# A helical minibinder against a Planctomycetaceae sulfotransferase

A helical surface that mixes hydrocarbon side chains with charged and amide groups poses a twofold problem: a binder must cover the nonpolar parts without depriving the polar ones of partners. Such a surface was the site in this case, on a sulfotransferase family protein from Planctomycetaceae. All structures were modelled, and each gain, loss or preservation of binding was judged by computation rather than measured.

Target sequence: MKIFKVGFDKAGTASLHQALKQLGYRSMHQYQREEEILKQLILDKRHSDLEQFDAFVDGNWGQHIEVILEHFPDAFLIFTMRDREKWIQSRIINALSNRYFQKPGLTEINTIKWGEMYDQHLQSVRQKLTSHTRYLEINIPNGEGWEKLCPFLNVSAPETPFPRVNTAENHLENILRAKQRKG

Starting binder: SEKERIRESGERIGKRSPGLGKIFRRFVFGDDDDDEDDDEDALLEGVSTAELLEMASLIRQARRLQ

Predicted starting complex, target first:
């Protein structure tokens, strides 16, 4: 069984990872490791991690849907959604955080370009998946969770609440907690 | 002065939006705040992208003066 995230970053992928683990899936949430697996798959080579893991939720899988479906025609594909304006705002905060840590680099804030990137990716994935029934769009930041994920995967929902882990929110929260602890 | 003008602009924005005020103080002054339950969506409730861009510009200017 294969599950791939094809949606946006900054859209609850860490929460999706924890949710899939609670459901018993072997889930990976490691960008560089997933990119190596994807690179091999593009070359028609199956990395050994494809046998060790069920779910891959951090790589650029959404850029290569045709490759995924060629190898796994029955794959479950999950589009992690976030509201367009909220997604753009999250990228602004991330750019400021890089500046806060004085990391060198050209971090361009270009919200028009970012809005176009959002629209193009969503349209591209929807167009490529018009005939694929194992496709879910889920907006975890807006509160969606077990009620959408569990029916999609045909499993029972856990008794525990849907995990809520946001990397950007955790980063800002950790900064705030550290400053208060200094008192 | 330019430094004072930036500070005054940040304070003016903070009076209109407590969330933007917290962001400005955090990234410019390293100021502590007693609100422990902030998250990104709650902090930015009611904030337009244009307002956040204005604040981001002020933070960048303030950092260049430091």
């Amino acid at each position: 069984m294969k599950i791939f995230k094809v949606g946006f970053d900054k859209a609850g992928t860490a929460s999706l990872h924890q949710a899939l683990k609670q459901l018993g899936y072997r889930s990976m949430h490691q960008y560089q490791r997933e990119e190596e697996i994807l690179k091999q798959l593009i070359l028609d080579k199956r990395h050994s991690d494809l046998e060790q893991f069920d779910a891959f939720v951090d790589g650029n899988w959404g850029q290569h849907i045709e490759v995924i479906l060629e190898h796994f025609p029955d794959a479950f594909l999950i589009f992690t959604m976030r509201d367009r304006e909220k997604w753009i705002q999250s990228r602004i905060i991330n750019a400021l955080s890089n500046r806060y840590f004085q990391k060198p680099g050209l971090t361009e804030i270009n919200t028009i370009k970012w809005g176009e990137m959002y629209d193009q990716h969503l349209q591209s994935v929807r167009q490529k998946l018009t005939s694929h029934t194992r496709y879910l769009e889920i907006n975890i930041p807006n509160g969606e969770g077990w009620e959408k994920l569990c029916p999609f995967l045909n499993v029972s929902a856990p008794e525990t609440p849907f995990p809520r882990v946001n990397t950007a929110e955790n980063h800002l929260e950790n900064i705030l907690r550290a400053k208060q602890r200094k008192g | 002065s330019e430094k004072e003008r930036i500070r005054e602009s940040g304070e003016r924005i903070g009076k209109r939006s407590p969330g933007l005020g917290k962001i400005f103080r955090r990234f410019v002054f390293g100021d502590d705040d007693d609100d422990e339950d902030d998250d990104e969506d709650a902090l930015l409730e009611g904030v337009s992208t244009a307002e956040l861009l204005e604040m981001a510009s002020l933070i960048r200017q303030a950092r260049r003066l430091q």

In the starting model, binder Phe27 on helix 2 joined Leu52, Leu53, Ala56 and Ile59 on helix 4 to cover a patch including target Ile92 and Leu96. Binder Glu40 and Asp41 on helix 3 formed salt bridges with target Arg82, while binder Val47 and Thr49 hydrogen-bonded to target Gln89 and Glu85, respectively. Each trial made substitutions in the best design so far and was compared with it.

## Phe27Asn/Gly30Asp

Phe27Asn/Gly30Asp was predicted to weaken binding greatly. Binder Phe27 had rested against target Leu96, Ser97 and Tyr100, whereas loop residue Gly30 had no stable partner. The variant could not be placed reliably. A small polar amide probably replaced the ring poorly, although the aspartate may also have contributed.

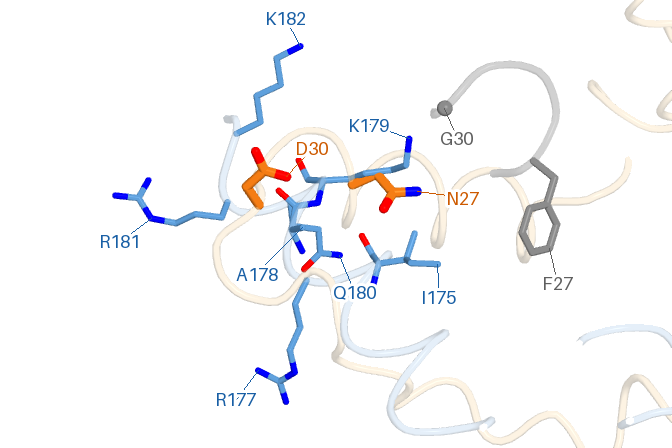
Phe27Asn/Gly30Asp overlaid on the earlier pose near target Ile175 and Arg177 through Lys182, with old side chains gray, new ones orange and target residues blue. The close-ups each come from a single predicted structure, whose polar contacts are dashed; the text counts only contacts that most of the models share.

## Phe27Leu/Asp33Gln

Phe27Leu/Asp33Gln left predicted binding about the same and was not retained. In a shifted pose, binder Leu27 kept target Leu96 but lost Ser97 and Tyr100, and Gln33 in the binder's loop grazed target His171. Preserving hydrophobic character at position 27 apparently sufficed in this setting.

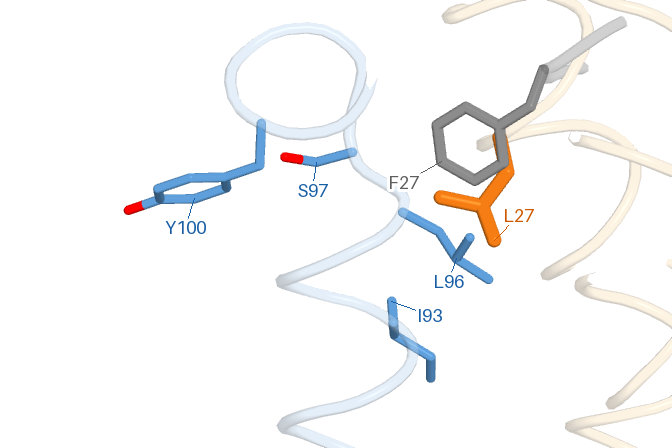
Phe27Leu with target Ile93, Leu96, Ser97 and Tyr100.

## Asp38Leu/Ala56Leu

With Asp38Leu/Ala56Leu, the design was far less likely to bind, by the model, and no dependable pose emerged. Binder Asp38 had only brushed target Glu173, but Ala56 lay directly against target Leu96. Leucine may have overfilled a space suited to a methyl group, though neither substitution was tested alone.

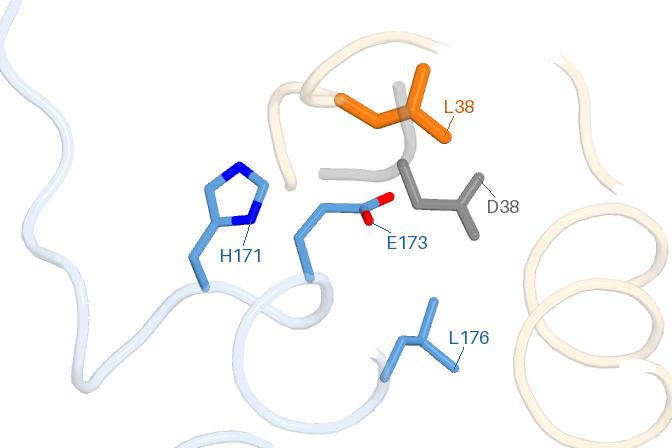
Asp38Leu with target His171, Glu173 and Leu176.

## Glu40Tyr/Arg64Ala

Glu40Tyr/Arg64Ala was predicted to strengthen binding and became the best design so far. Binder position 40 gave up its salt bridge to target Arg82 and hydrogen bond to Ser90, and its new ring lay against target Ile93 and Ala168. As the pose shifted, binder Asp39 paired with target Arg82, and binder Phe27 reached target Ile93. Binder Arg60 also lost an unfavorable closeness to target Arg99.

Aromatic cover for the isoleucine, with the arginine still paired, plausibly helped. Binder position 64 had no lasting contact before or after, but an indirect contribution remained possible.

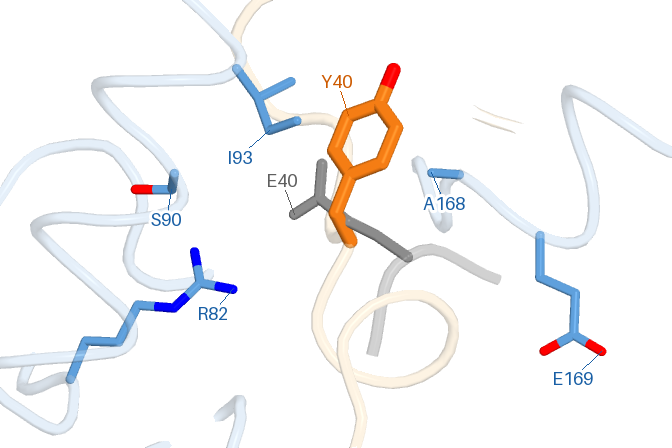
Glu40Tyr with target Arg82, Ser90, Ile93, Ala168 and Glu169.

## Asp31Glu/Leu44Lys

A large loss of binding was predicted for Asp31Glu/Leu44Lys, which had no convincing placement. Binder Asp31 had been free of steady contacts, while Leu44 on helix 3 skirted target Lys86, Gln89 and Ile93. Adding positive charge near that lysine and a nonpolar isoleucine seemed the likelier liability.

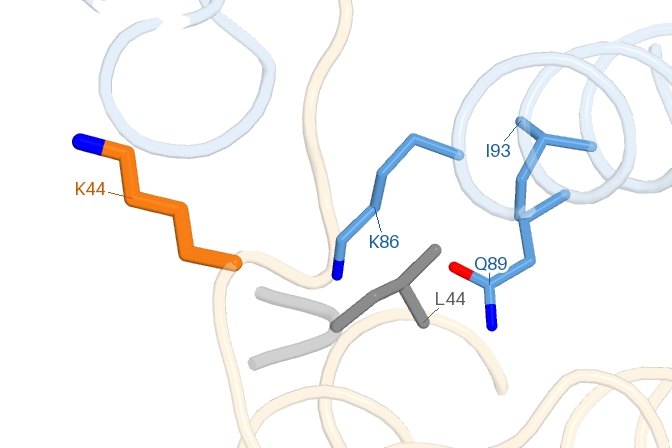
Leu44Lys overlaid on the earlier pose, with target Lys86, Gln89 and Ile93.

## Gly10Ala/Phe29Tyr

Gly10Ala/Phe29Tyr made the design more likely to bind, by the model, and both substitutions were carried forward. Neither binder position, on helices 1 and 2 respectively, engaged the target steadily before or after, and binder Leu52 lost contact with target Ile93. The contacts therefore did not explain the gain. Alanine favors helices more than glycine does, so a steadier fold was one possibility.

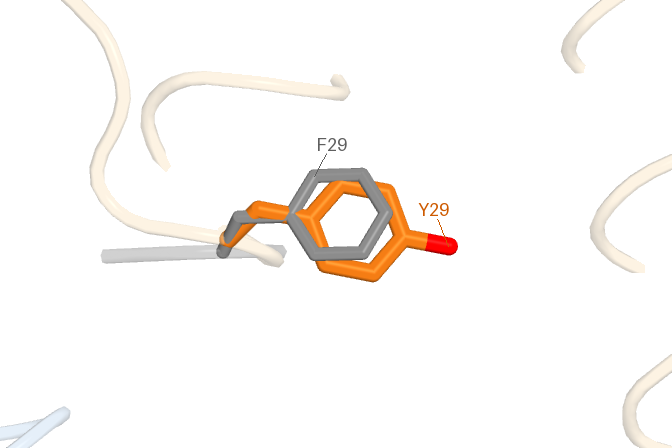
Phe29Tyr, with the old binder overlaid on the new pose and no target residue near enough to draw.

## Phe27Leu/Leu52Phe

Phe27Leu/Leu52Phe was predicted to weaken binding sharply. The pose moved, and binder Leu27 held target Leu96 but lost Ile93. Binder Phe52 touched that isoleucine in addition to target Gln89 and Ile92, which leucine had already covered. Since Leu27 had been tolerated earlier, the bulkier Phe52 was suspect, although the ring at 27 may have mattered more once it reached target Ile93.

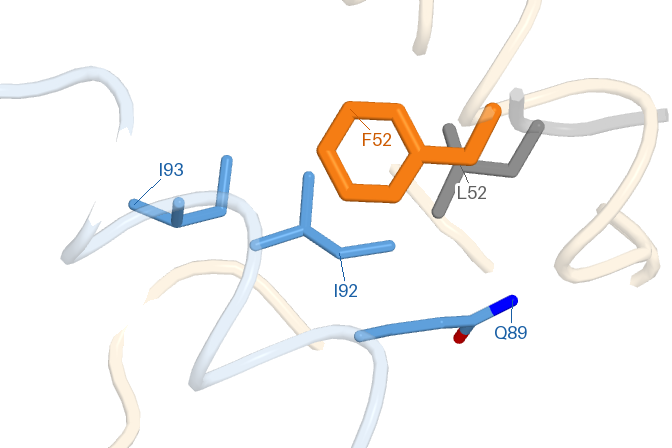
Leu52Phe with target Gln89, Ile92 and Ile93.

## Asp38Lys/Gln61Arg

Predicted binding was essentially unchanged by Asp38Lys/Gln61Arg, and the pair was set aside. Binder position 38 exchanged a glancing contact with target Asn166 for packing against His171, while position 61 stayed unengaged. Tolerance of a charge reversal suggested that the acid at 38 was dispensable.

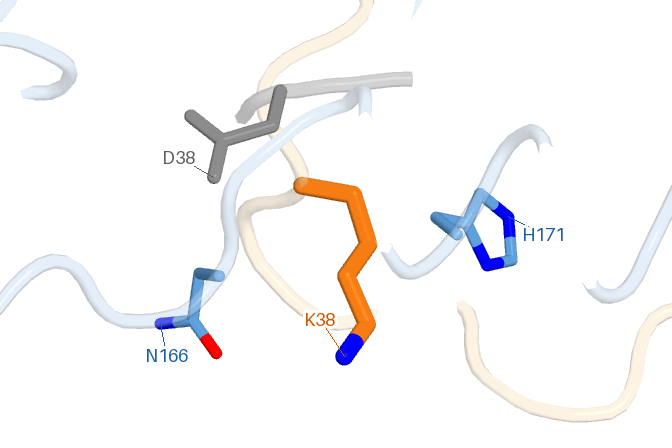
Asp38Lys with target Asn166 and His171, the old binder overlaid on the new pose.

## Asp32Glu/Leu52Tyr

By the model, Asp32Glu/Leu52Tyr was much less likely to bind, and its position on the target was uncertain. Binder Asp32 had no regular partner, whereas Leu52 had fitted against target Gln89 and Ile92. This second setback with an aromatic at 52 pointed toward limited room there.

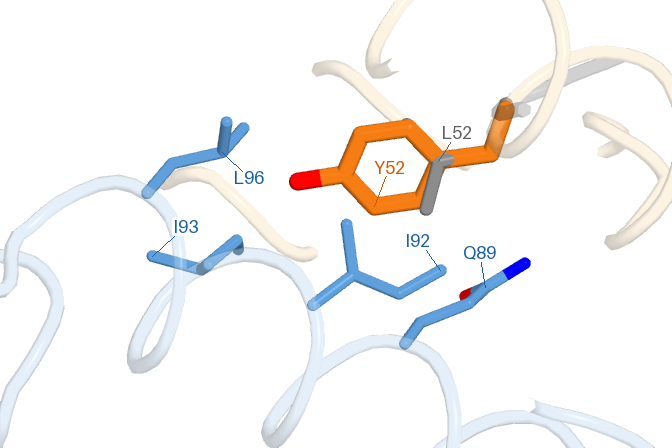
Leu52Tyr with target Gln89, Ile92, Ile93 and Leu96.

## Asp33Met/Leu52Val

Asp33Met/Leu52Val was predicted to weaken binding. Binder Met33 found target Ile175, and binder Val52 added target Ile93 to Gln89 and Ile92. However, binder Leu44 left target Gln89, and binder Arg60 lost its hydrogen bond to the backbone of target Thr107. Valine is shorter than leucine and less suited to helices, so position 52 may have needed a particular shape as well as hydrophobicity.

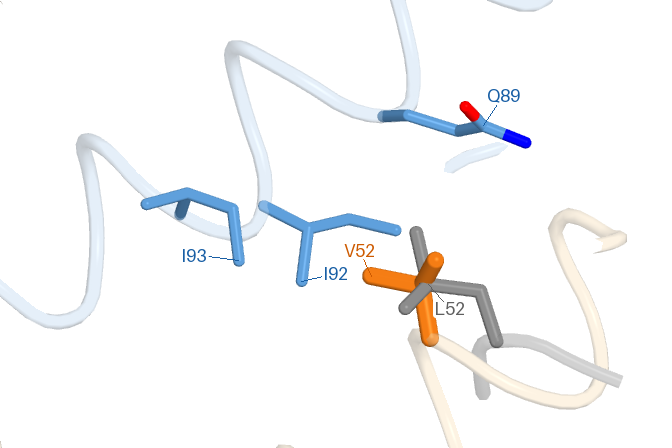
Leu52Val with target Gln89, Ile92 and Ile93.

## Leu44His/Ser48Pro

Leu44His/Ser48Pro caused a steep fall in predicted binding. In an altered pose, binder His44 kept leucine's contact with target Gln89, added a hydrogen bond to it and reached Ile93. Binder Pro48, like serine, only skimmed target Glu85 and Gln89. These contacts did not account for the loss; proline may have strained the loop entering helix 4, or histidine may have been costly to bury.

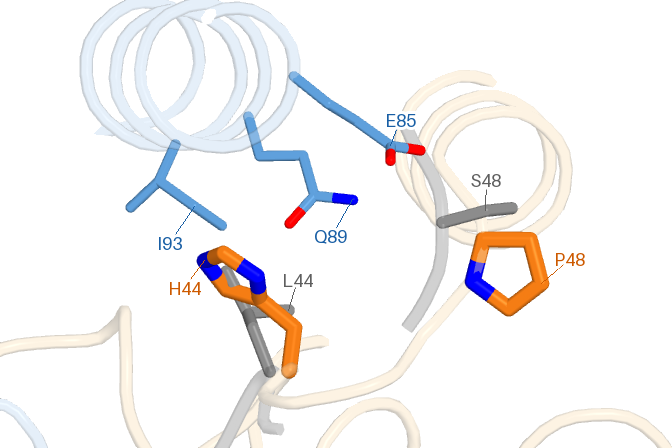
Leu44His/Ser48Pro with target Glu85, Gln89 and Ile93, the old binder overlaid on the new pose.

## Tyr40Phe/Val47Ser

The Tyr40Phe/Val47Ser variant was less likely to bind, by the model. Binder Phe40 still covered target Ile93, but Ser47 lacked valine's backbone hydrogen bond to target Gln89. Valine may have held the loop in position for that bond, although a role for the tyrosine hydroxyl could not be excluded.

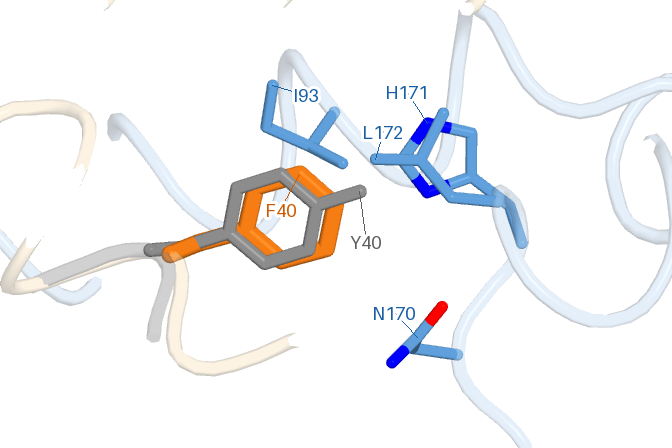
Tyr40Phe with target Ile93, Asn170, His171 and Leu172.

## Asp35Tyr/Ile59Leu

Asp35Tyr/Ile59Leu was predicted to weaken binding substantially. Binder loop position 35, previously just within reach of target Asn166, now lay against target His171 and hydrogen-bonded to its backbone. Binder Leu59 met target Leu96 as isoleucine had, and binder Lys22 gained a salt bridge to target Glu169. The added contacts left the decline unexplained.

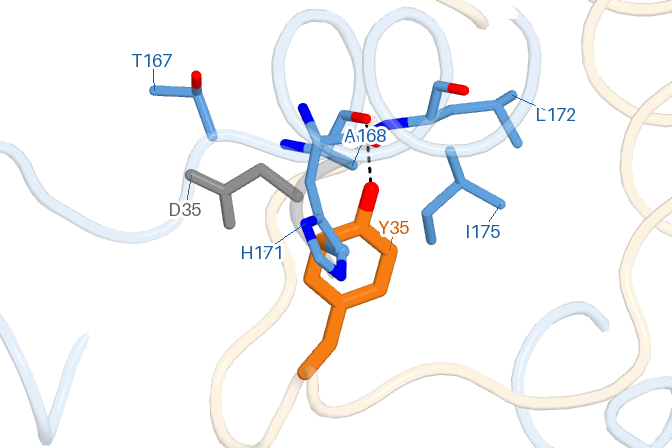
Asp35Tyr with target Thr167, Ala168, His171, Leu172 and Ile175, the old binder overlaid on the new pose.

## Phe27Ile/Glu36Asp

The model rated Phe27Ile/Glu36Asp far less likely to bind. The pose shifted, with binder Ile27 retaining target Leu96 but losing Ile93. Binder Asp36 lost glutamate's faint contacts with target Lys10 and Asn94. As in the Leu27/Phe52 variant, a smaller side chain at 27 no longer spanned the hydrophobic patch, a plausible part of the cost.

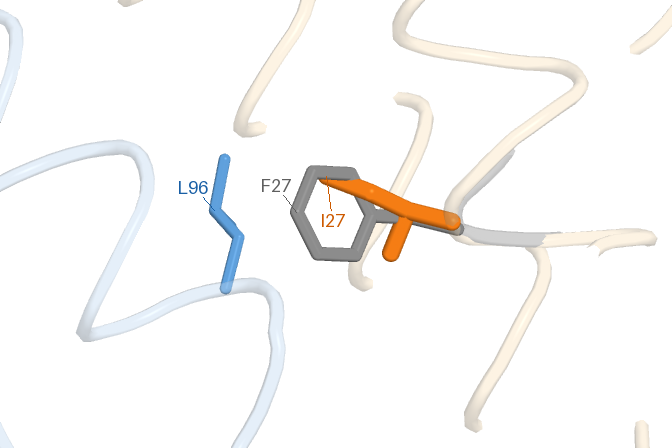
Phe27Ile with target Leu96, the old binder overlaid on the new pose.

## Phe27Gln/Thr49Asp

Predicted binding dropped heavily with Phe27Gln/Thr49Asp, and no trustworthy pose was found. Binder Phe27 had covered target Ile93 and Leu96, and binder Thr49 had hydrogen-bonded to target Glu85 through both backbone and side chain. Either change could have been responsible: glutamine brought polarity to a hydrocarbon surface, while aspartate replaced a hydroxyl donor with a charge repelled by glutamate.

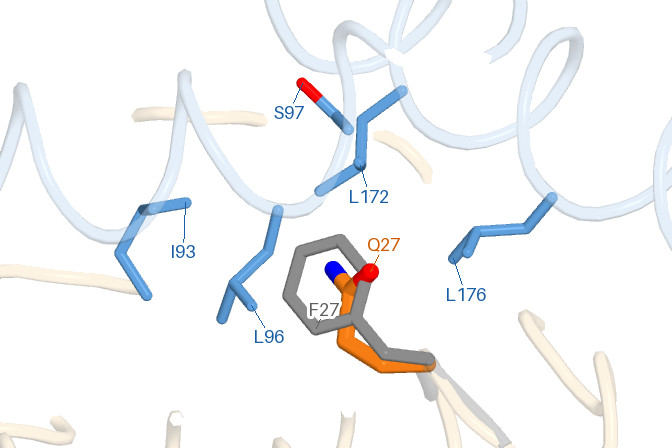
Phe27Gln overlaid on the earlier pose, with target Ile93, Leu96, Ser97, Leu172 and Leu176.

## Gly30Asp/Val47Ile

Gly30Asp/Val47Ile was predicted to weaken binding. Binder Ile47 preserved the backbone hydrogen bond to target Gln89, although binder Leu44 lost contact with that residue. Binder Asp30 made only a marginal approach to target Lys179. Both variants containing Asp30 fared poorly, so the loop may have depended on glycine's flexibility.

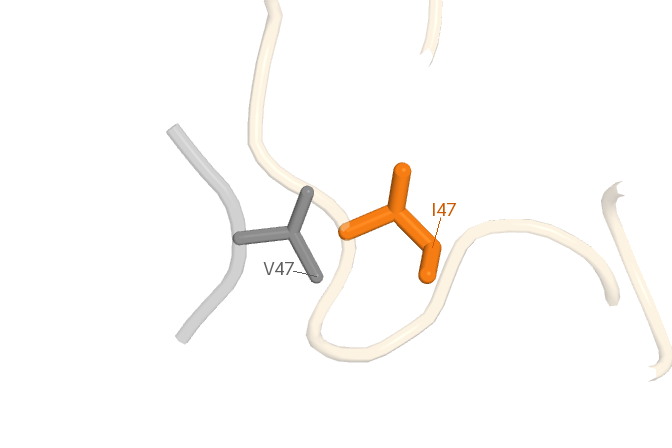
Val47Ile, with no target residue near enough to draw.

## The resulting design and its site

The best design overall carried Gly10Ala/Phe29Tyr/Glu40Tyr/Arg64Ala. It was predicted to bind far better than the starting design, with a confidently modelled interface.

Final binder: SEKERIRESAERIGKRSPGLGKIFRRFVYGDDDDDEDDDYDALLEGVSTAELLEMASLIRQARALQ

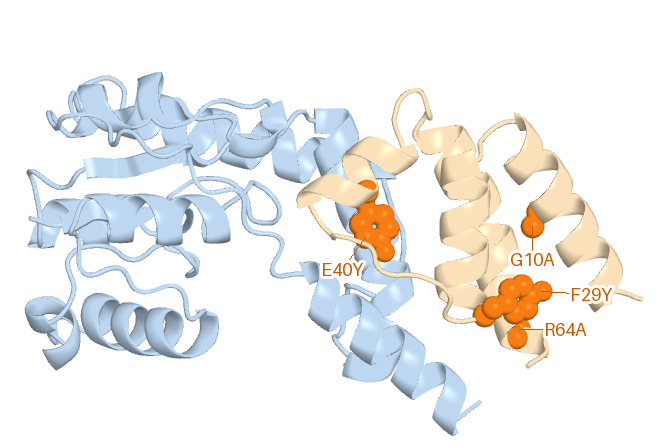
The final complex, with the target pale blue, the binder pale orange and side chains differing from the start shown as orange spheres.

The predictions favored close hydrophobic cover of target Ile92, Ile93 and Leu96. Binder Ile23, Phe27 and Tyr40 shared target Ile93, with the Phe27 ring extending to Leu96. On helix 4, binder Leu52 and Leu53 covered target Ile92, while the small Ala56 and branched Ile59 met target Leu96.

Polar partners bordered this core. The binder's acidic Asp41 paired with target Arg82, and its Thr49 hydrogen-bonded to target Glu85. Target Gln89 received a backbone hydrogen bond from binder Val47 and nonpolar cover from binder Leu44. Binder Arg60 and Arg63 bonded to the backbones of target Thr107 and Leu96, respectively.

Because substitutions came in pairs, the cautions remained inferences. The predictions disfavored designs with polar residues at binder positions 27 or 44, extra bulk at 52 or 56, valine at 52, or aspartate at 30 or 49. They favored preserving the fit of the core over collecting peripheral contacts around target His171.